The target was CowN, an N(2)-fixation sustaining protein.

Target sequence: MECVKDRYVTFSNIDCYENAALVLDAMNELFELEPDSKNSLWINFMKKIPQNYREEFKKGDEFDTLYLVCANVFYIYDLFEDFEFEKGLEVLEQVELECC

Starting antibody Fv, numbered sequentially along each chain: VH: QVQLVQSGAEVKKPGASVKVSCKGSGYDFLLYIIHWVRQAPGQRLEWIGEIDPYNGDTKYNQKFKGRVTLTVDISASTAYMELSSLRSEDTAVYYCARAALRRTVGFPIWGQGTLVTVSS VL: DVVMTQSPLSLPVTPGEPASISCRSSQSLVDSKGKTYLNWYLQKPGQSPQLLIYGASRRLSGVPDRFSGSGSGTDFTLKISRVEAEDVGVYYCMQSLESPFTFGQGTKVEIK

Predicted complex (target, then binder):
């Protein structure tokens, strides 16, 4: 069996719910900078997200924030690419690698 | 935890076939391409091919033309690599790896490896 | 196929000293959008490879900041500013621009 303790990247010390929040932060920043980027798909997506997504990770019967981000990672890449939002692309890339 | 767990070591005779499994867990198996890479003793890593679990599309390194087949069992979240007409130079550790969605990133997640020994 | 060539192939180092590994490709690894498809992996003894650096210079979270990657086009470098005992193993560059994806020969870093 491979010794996991002798690796730099173990994913064991990563708070993936905070990482999902960083993606949500980046999305909200883009929506503020470019209001046209928040189309009906993203309006509906954000309705599923708790208002304080750093204290609540799940809204009612919805999937939690980490699941929602990871299940939609392809579409969030498209959003950030379409608006050339490099800050968002860097955040999403790191979060995908660590948590999705 | 995102994890790829491979089947155990195999010992084969020349001319036989081997099928190595790679079970993915902790993520949506359909979203990510699975790659296969091998490493013969003392040699560099060598890309074998890839499979897209969503539609079954494959690409193969032509070095293995006709001898390698990649498949998936979606219900089991498992990818398979079958290598036929084995030769002694196919003795290697075989890895599965999960690609990131952006190809600039390469392979952030690897299985533990499966030793395949081909000997008379 | 894109040929990846590493140098040196063997790199004995004294702990605390710097190390530098070169990787060259037979064609540019930069696409029309300016993205670079060069990755660095470390394979420690008895382990599967681990990704350290992607896009030539982007460090994966958890990789110590003593690791840095640089280069463009066809000429790339991985540097370790102060080698530690845990850094021993074989380092590989890989191109992910086009199939078949190809690796360098590997550079074995070991304590002398």
């Amino acid at each position: 069996m491979e010794c996991v303790k002798d690796r730099y990247v173990t994913f064991s010390n990563i708070d993936c719910y905070e990482n999902a929040a960083l993606v949500l932060d980046a999305m909200n920043e883009l929506f503020e900078l470019e209001p046209d980027s928040k189309n009906s798909l993203w309006i509906n997506f954000m309705k599923k997200i708790p208002q304080n997504y750093r204290e609540e990770f799940k809204k009612g019967d919805e999937f939690d924030t980490l699941y929602l981000v990871c299940a939609n990672v392809f579409y969030i890449y498209d959003l950030f690419e379409d608006f050339e939002f490099e800050k968002g692309l860097e955040v999403l890339e790191q979060v995908e690698l660590e948590c999705c | 935890q995102v994890q790829l767990v491979q089947s155990g070591a195999e010992v084969k005779k020349p001319g036989a076939s081997v099928k190595v499994s790679c079970k993915g867990s902790g993520y949506d198996f359909l979203l990510y391409i699975i790659h296969w890479v091998r490493q013969a003793p003392g040699q560099r890593l060598e890309w074998i091919g890839e499979i897209d679990p969503y539609n079954g599309d494959t690409k193969y390194n032509q070095k293995f033309k006709g001898r390698v087949t990649l498949t998936v069992d979606i219900s089991a979240s498992t990818a398979y690599m079958e290598l036929s007409s084995l030769r002694s130079e196919d003795t290697a550790v075989y890895y599965c790896a999960r690609a990131a969605l952006r190809r600039t990133v390469g392979f952030p997640i690897w299985g533990q490896g499966t030793l395949v020994t081909v000997s008379s | 196929d894109v040929v990846m060539t590493q140098s040196p192939l063997s790199l004995p180092v004294t702990p605390g000293e710097p190390a530098s590994i070169s990787c060259r490709s037979s064609q540019s690894l930069v696409d029309s959008k300016g993205k670079t498809y060069l990755n660095w992996y470390l394979q420690k003894p008895g382990q599967s490879p681990q990704l350290l650096i992607y896009g030539a210079s982007r460090r994966l979270s958890g990789v110590p900041d003593r690791f840095s990657g640089s280069g463009s086009g066809t000429d790339f470098t991985l540097k370790i500013s102060r080698v530690e005992a845990e850094d021993v193993g074989v380092y590989y560059c890989m191109q992910s621009l086009e199939s078949p994806f190809t690796f360098g020969q590997g550079t074995k870093v070991e304590i002398k």

All structures and binding changes here were computed by a model, not measured.

The first variant examined D to F at VH position 28. Predicted binding was enhanced, and this variant became the parent. The aspartate, in CDR-H1, had no steady partner, whereas the phenylalanine lay against target Y67, C70 and A71. A nonpolar ring probably suited this largely hydrophobic stretch of helix better than a short, charged side chain.

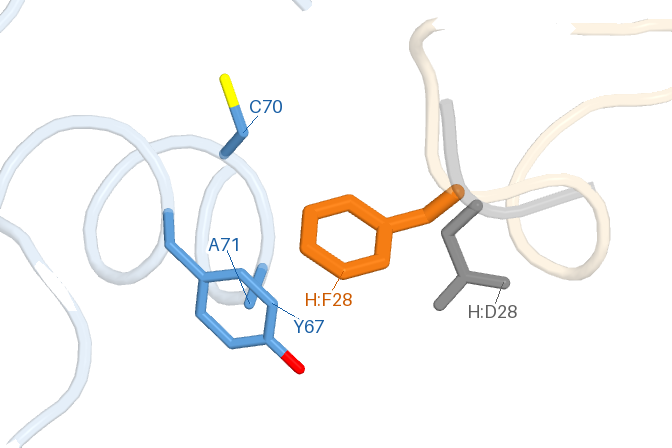
D to F at VH position 28 beside target Y67, C70 and A71, with the old side chain gray, the new one orange and target residues blue. These views use one predicted model apiece and draw its polar contacts as dashes; the text goes by what most predictions agree on, which may be fewer bonds.

With L to F at VL position 60 in place, the binder was predicted to fall far short of the parent. This CDR-L2 leucine had nestled against target V9 and L97. The ring may have been too bulky there, but the model could not place the variant reliably, so the cause remained uncertain.

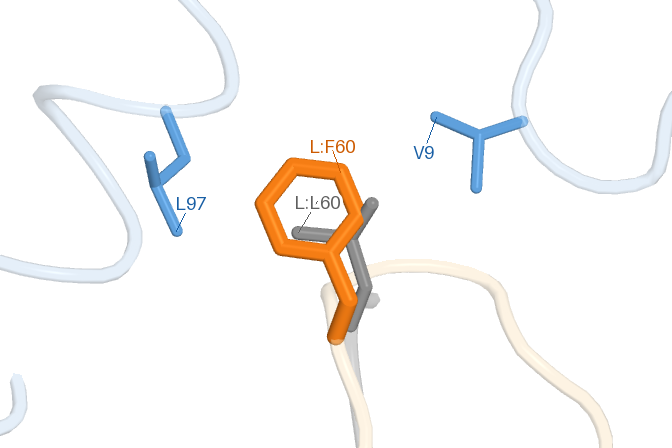
L to F at VL position 60 near target V9 and L97, with the variant laid onto the parent's pose.

In the presence of Y to I at VH position 32 and A to R at VH position 100, modelled binding appeared greatly diminished. The CDR-H1 tyrosine had hydrogen-bonded to target E96, while the CDR-H3 alanine only grazed target E96 and L97. No dependable pose emerged. Losing the hydroxyl, crowding in a long arginine, or both could have been responsible.

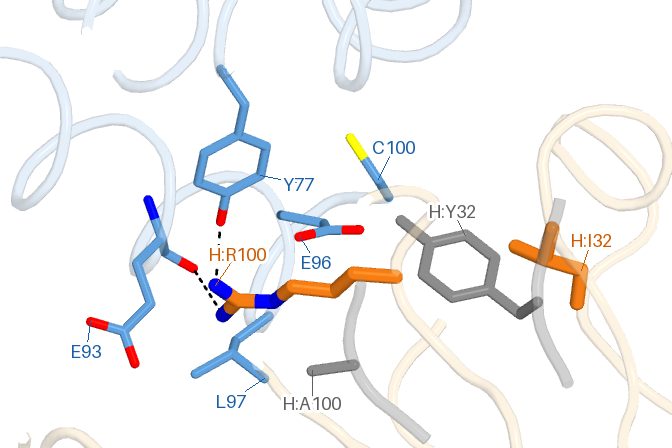
Y to I at VH position 32 and A to R at VH position 100, with target Y77, E93, E96, L97 and C100.

For F to Y at VH position 28, the computed result was weaker binding. Tyrosine kept the contact with target Y67 but lost C70 and A71. Its only addition is a polar hydroxyl, which this patch apparently accommodated poorly, so phenylalanine stayed.

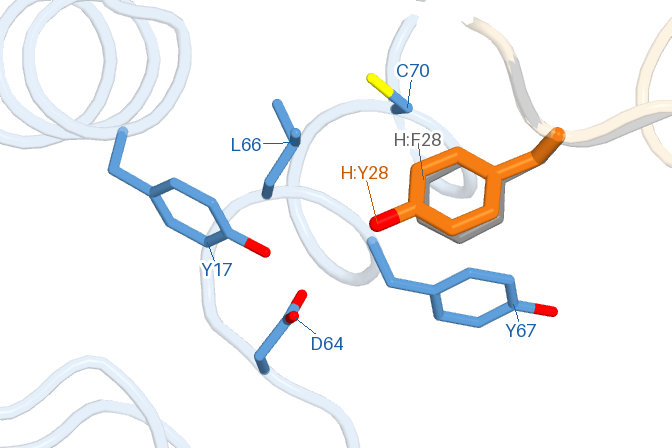
F to Y at VH position 28 near target L66, Y67 and C70, with the parent laid onto the new pose.

Against the parent, L to K at VH position 101 together with R to K at VH position 102 likely won on predicted binding, and both CDR-H3 replacements were carried forward. VH K101 kept the leucine's contacts with target V73 and E96, including a backbone hydrogen bond to the latter, and added F74. VH K102 retained target Y77 and the salt bridge to E81, while gaining F74 and a salt bridge to D78. VH I109 lost touch with target F11.

Lysine's greasy stem and positive tip plausibly suited this mix of aromatic and acidic residues, though neither replacement could be credited alone.

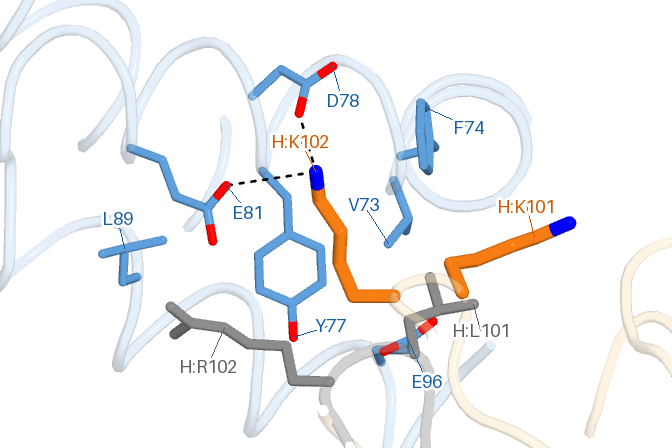
L to K at VH position 101 and R to K at VH position 102, with target V73, F74, Y77, D78, E81 and E96.

The next variant examined A to K at VH position 100. Predicted binding was sharply diminished, and the complex had no reliable pose. The alanine had only brushed target E96, and a nearby acid evidently did not make lysine welcome. Together with the earlier arginine variant, this suggested little room for a long side chain.

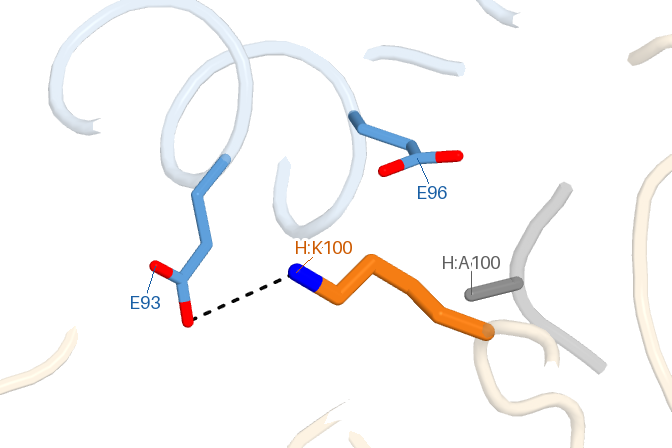
A to K at VH position 100, with target E93 and E96.

With K to R at VH position 102 and Y to H at VL position 54 in place, the binder was predicted to outbind the parent, and it became the new one. The restored arginine gave up target F74 and D78, kept Y77, and formed salt bridges with both E81 and E93. In the VL framework, histidine preserved the tyrosine's hydrogen bond to target E93 without its packing. VH K101 also let go of target F74. Arginine's broad charged group may have helped by spanning the glutamates, but the histidine could equally have contributed.

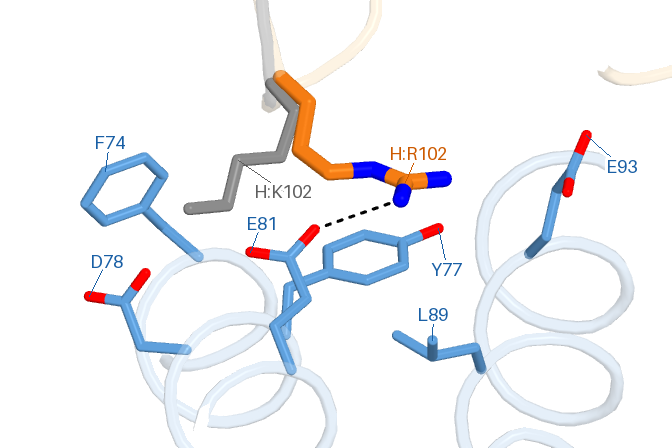
K to R at VH position 102, with target F74, Y77, D78, E81 and E93.

In the presence of Y to W at VH position 27 and I to P at VH position 109, computed binding appeared much weaker. The CDR-H1 tyrosine had rested on target C100, and the CDR-H3 isoleucine had skimmed target L97. Tryptophan adds bulk and proline constrains the backbone, so either might have disturbed its loop, but there was no trustworthy pose to check.

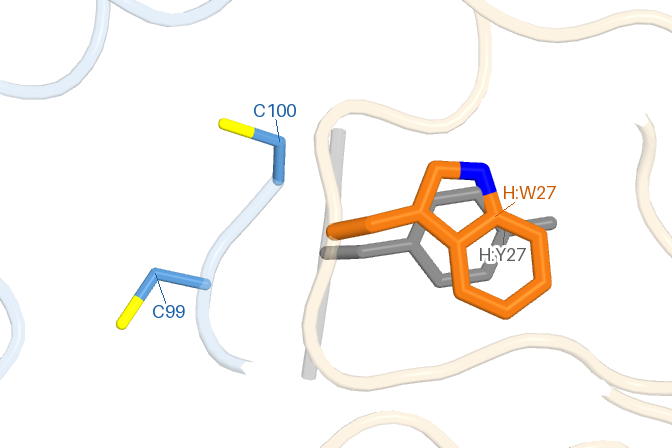
Y to W at VH position 27 near target C99 and C100, with the variant laid onto the parent's pose.

For V in place of phenylalanine, that is, F to V at VH position 28, the model computed far weaker binding. In the current parent, the ring touched target L66, Y67 and C70, and the residue's backbone hydrogen-bonded to that of target C100. Valine held only Y67. VH V2 and L31 also lost target E98 and C70, respectively, while at target Y8, VL Q50 lost its packing and VL E86 gained a backbone hydrogen bond. Hydrophobicity without the ring's reach seemed insufficient.

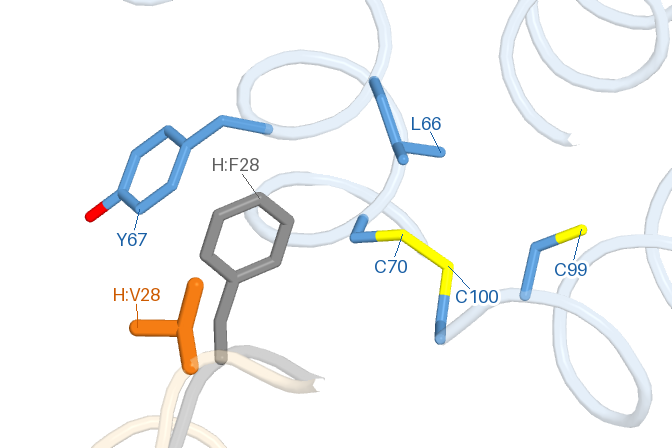
F to V at VH position 28, with target L66, Y67, C70 and C100.

Against the parent, F to D at VH position 28 likely lost on predicted binding. Back in its starting place, aspartate made only glancing contact with target Y67, as might be expected of a charge beside a nonpolar patch. VH V2 came away from target E98, and VL Q47 lost its hydrogen bond to target R7.

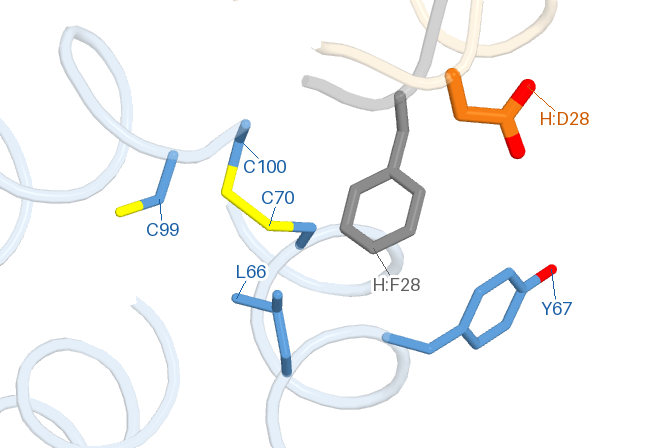
F to D at VH position 28, with target L66, Y67, C70 and C100.

Another variant examined R to Y at VH position 98 with R to E at VL position 59. Modelled binding was greatly diminished, with no convincing pose. VH R98, at the base of CDR-H3, had hydrogen-bonded to the backbone of target C100, while VL R59 in CDR-L2 scarcely reached target E93. Both replacements removed positive charge near an acidic surface, which may explain their joint cost.

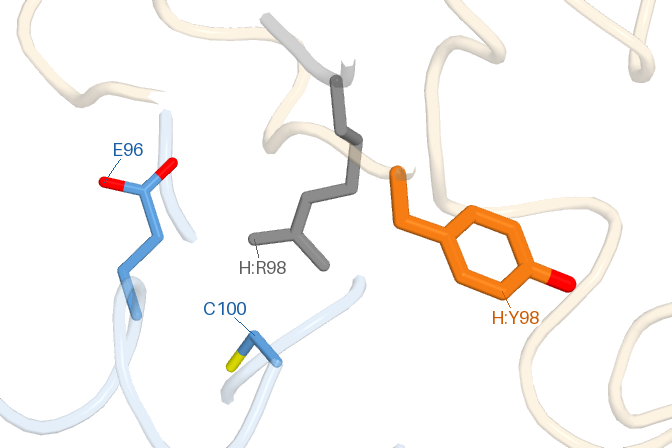
R to Y at VH position 98, with target E96 and C100.

With F to K at VH position 28 in place, the binder was predicted to underperform the parent by a wide margin. Lysine touched target Y67 but lost L66, C70 and the backbone bond to C100, and VH V2 again left target E98. A flexible chain seemed a poor substitute for a flat ring, although the contacts did not explain why lysine and valine fared worse than aspartate.

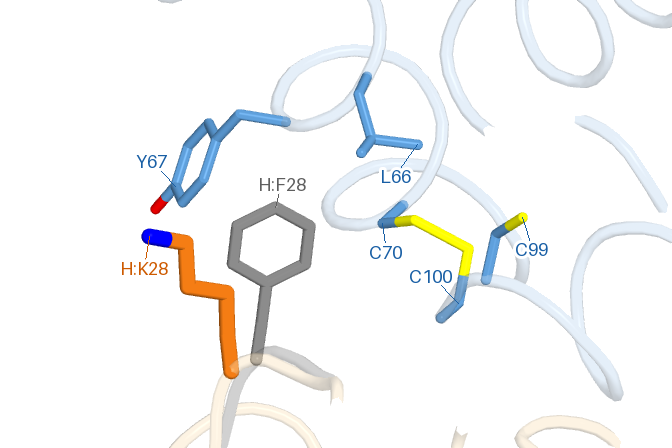
F to K at VH position 28, with target L66, Y67, C70 and C100.

In the presence of Y to A at VH position 32, predicted binding appeared severely diminished. Tyrosine had hydrogen-bonded to target E96 and leaned on E96 and C100, whereas alanine hardly reached C100. CDR-H3 contacts changed too: VH K101 stopped packing against target V73 and E96, and VH R102 lost its salt bridge to target E93. Both picked up target F74, and VH R98 gained a hydrogen bond to the backbone of target L97, without making up the loss. The tyrosine probably both gripped the target and helped position the neighbouring loop.

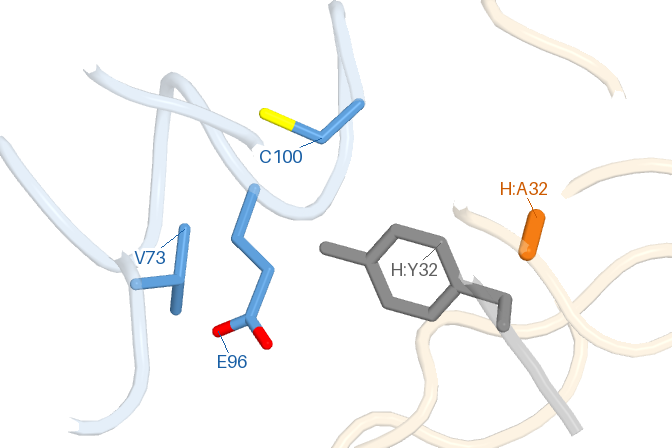
Y to A at VH position 32, with target V73, E96 and C100.

For K to Y at VL position 35 with L to F at VL position 60, the computed result was much weaker binding. In CDR-L1, the lysine's salt bridge to target E81 gave way to faint contact with D78 and E81. VL F60 kept target E93 and L97 but lost V9. VH P108 and VL K44 lost their packing against target L97 and Y8, respectively, though VL S61 gained a backbone hydrogen bond to target E93. The phenylalanine had already been costly alone in an earlier parent, so the tyrosine's share was unclear.

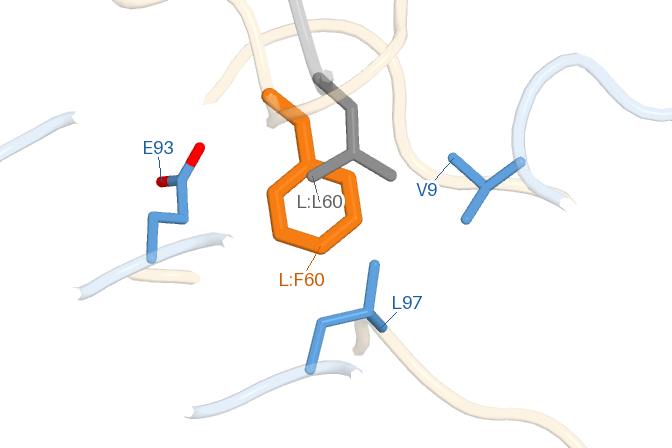
L to F at VL position 60, with target V9, E93 and L97.

Against the parent, K to Y at VH position 101 with R to K at VH position 102 likely lost on modelled binding. The tyrosine traded packing against target V73 and E96 for F74, Y77 and E81, hydrogen-bonded to D78 and E81, and kept the backbone bond to E96. The lysine, however, made neither of the arginine's salt bridges and only grazed target Y77 and E93.

The pose shifted, adding contacts such as VH V105 with target L97 and breaking others, including VH Y27 with target C100. The new interactions may not have repaid the lost charge pairing.

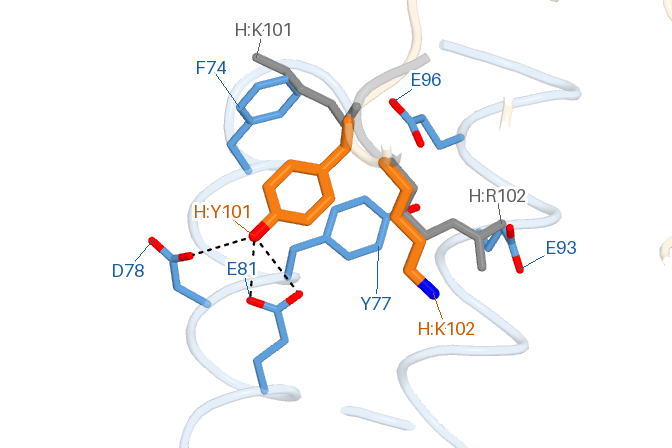
K to Y at VH position 101 and R to K at VH position 102 near target F74, Y77, D78, E81, E93 and E96, with the parent laid onto the new pose.

The next variant examined R to Y at VL position 58. Predicted binding was essentially unaffected, and the parent was retained. The CDR-L2 arginine's salt bridge to target E86 disappeared, and tyrosine found no steady partner. Either that bridge mattered little, or it was offset by new contacts from VH V2, VL Q47 and VL S61 to target C99, D6 and E93, respectively.

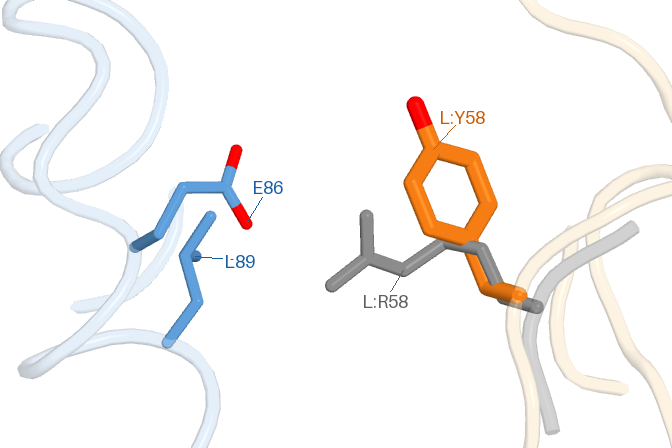
R to Y at VL position 58, with target E86 and L89.

The best design carried D to F at VH position 28, L to K at VH position 101 and Y to H at VL position 54. It was predicted to bind far better than the starting antibody, with a confidently modelled interface.

Final sequence: VH: QVQLVQSGAEVKKPGASVKVSCKGSGYFFLLYIIHWVRQAPGQRLEWIGEIDPYNGDTKYNQKFKGRVTLTVDISASTAYMELSSLRSEDTAVYYCARAAKRRTVGFPIWGQGTLVTVSS VL: DVVMTQSPLSLPVTPGEPASISCRSSQSLVDSKGKTYLNWYLQKPGQSPQLLIHGASRRLSGVPDRFSGSGSGTDFTLKISRVEAEDVGVYYCMQSLESPFTFGQGTKVEIK

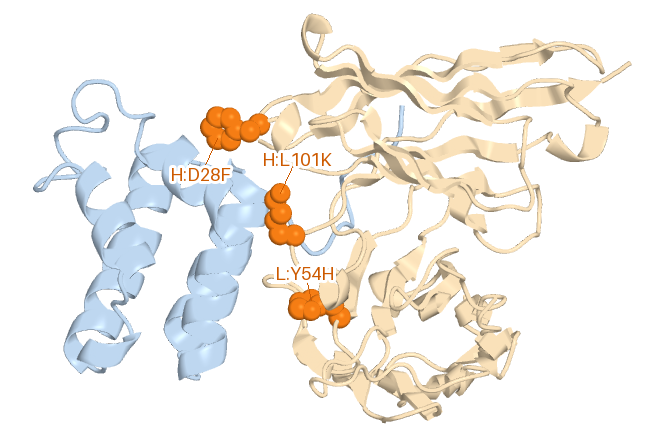
The whole final complex, with the target pale blue, the binder pale orange and the side chains that differ from the start as orange spheres.

Overall, the predictions favored phenylalanine at VH 28 against target L66, Y67 and C70, where it beat tyrosine, valine, aspartate and lysine. They also favored tyrosine at VH 32 for target E96, and leucine at VL 60 against target V9 and L97.

Along the acidic helical surface, the preferred design offered positive side chains: VH K101 by target E96, VH R102 bridging to E81 and E93, VL K35 paired with E81, and VH R98 at the terminal C100. These choices, like VL H54 with its hydrogen bond to target E93, were tested only in pairs. The VL framework held target R7 with hydrogen bonds and surrounded target Y8 with nonpolar residues, including VL L42, L52, P64 and F67, though that patch was never varied.

The predictions argued against long basic side chains at VH 100, shrinking VH 32, and phenylalanine at VL 60.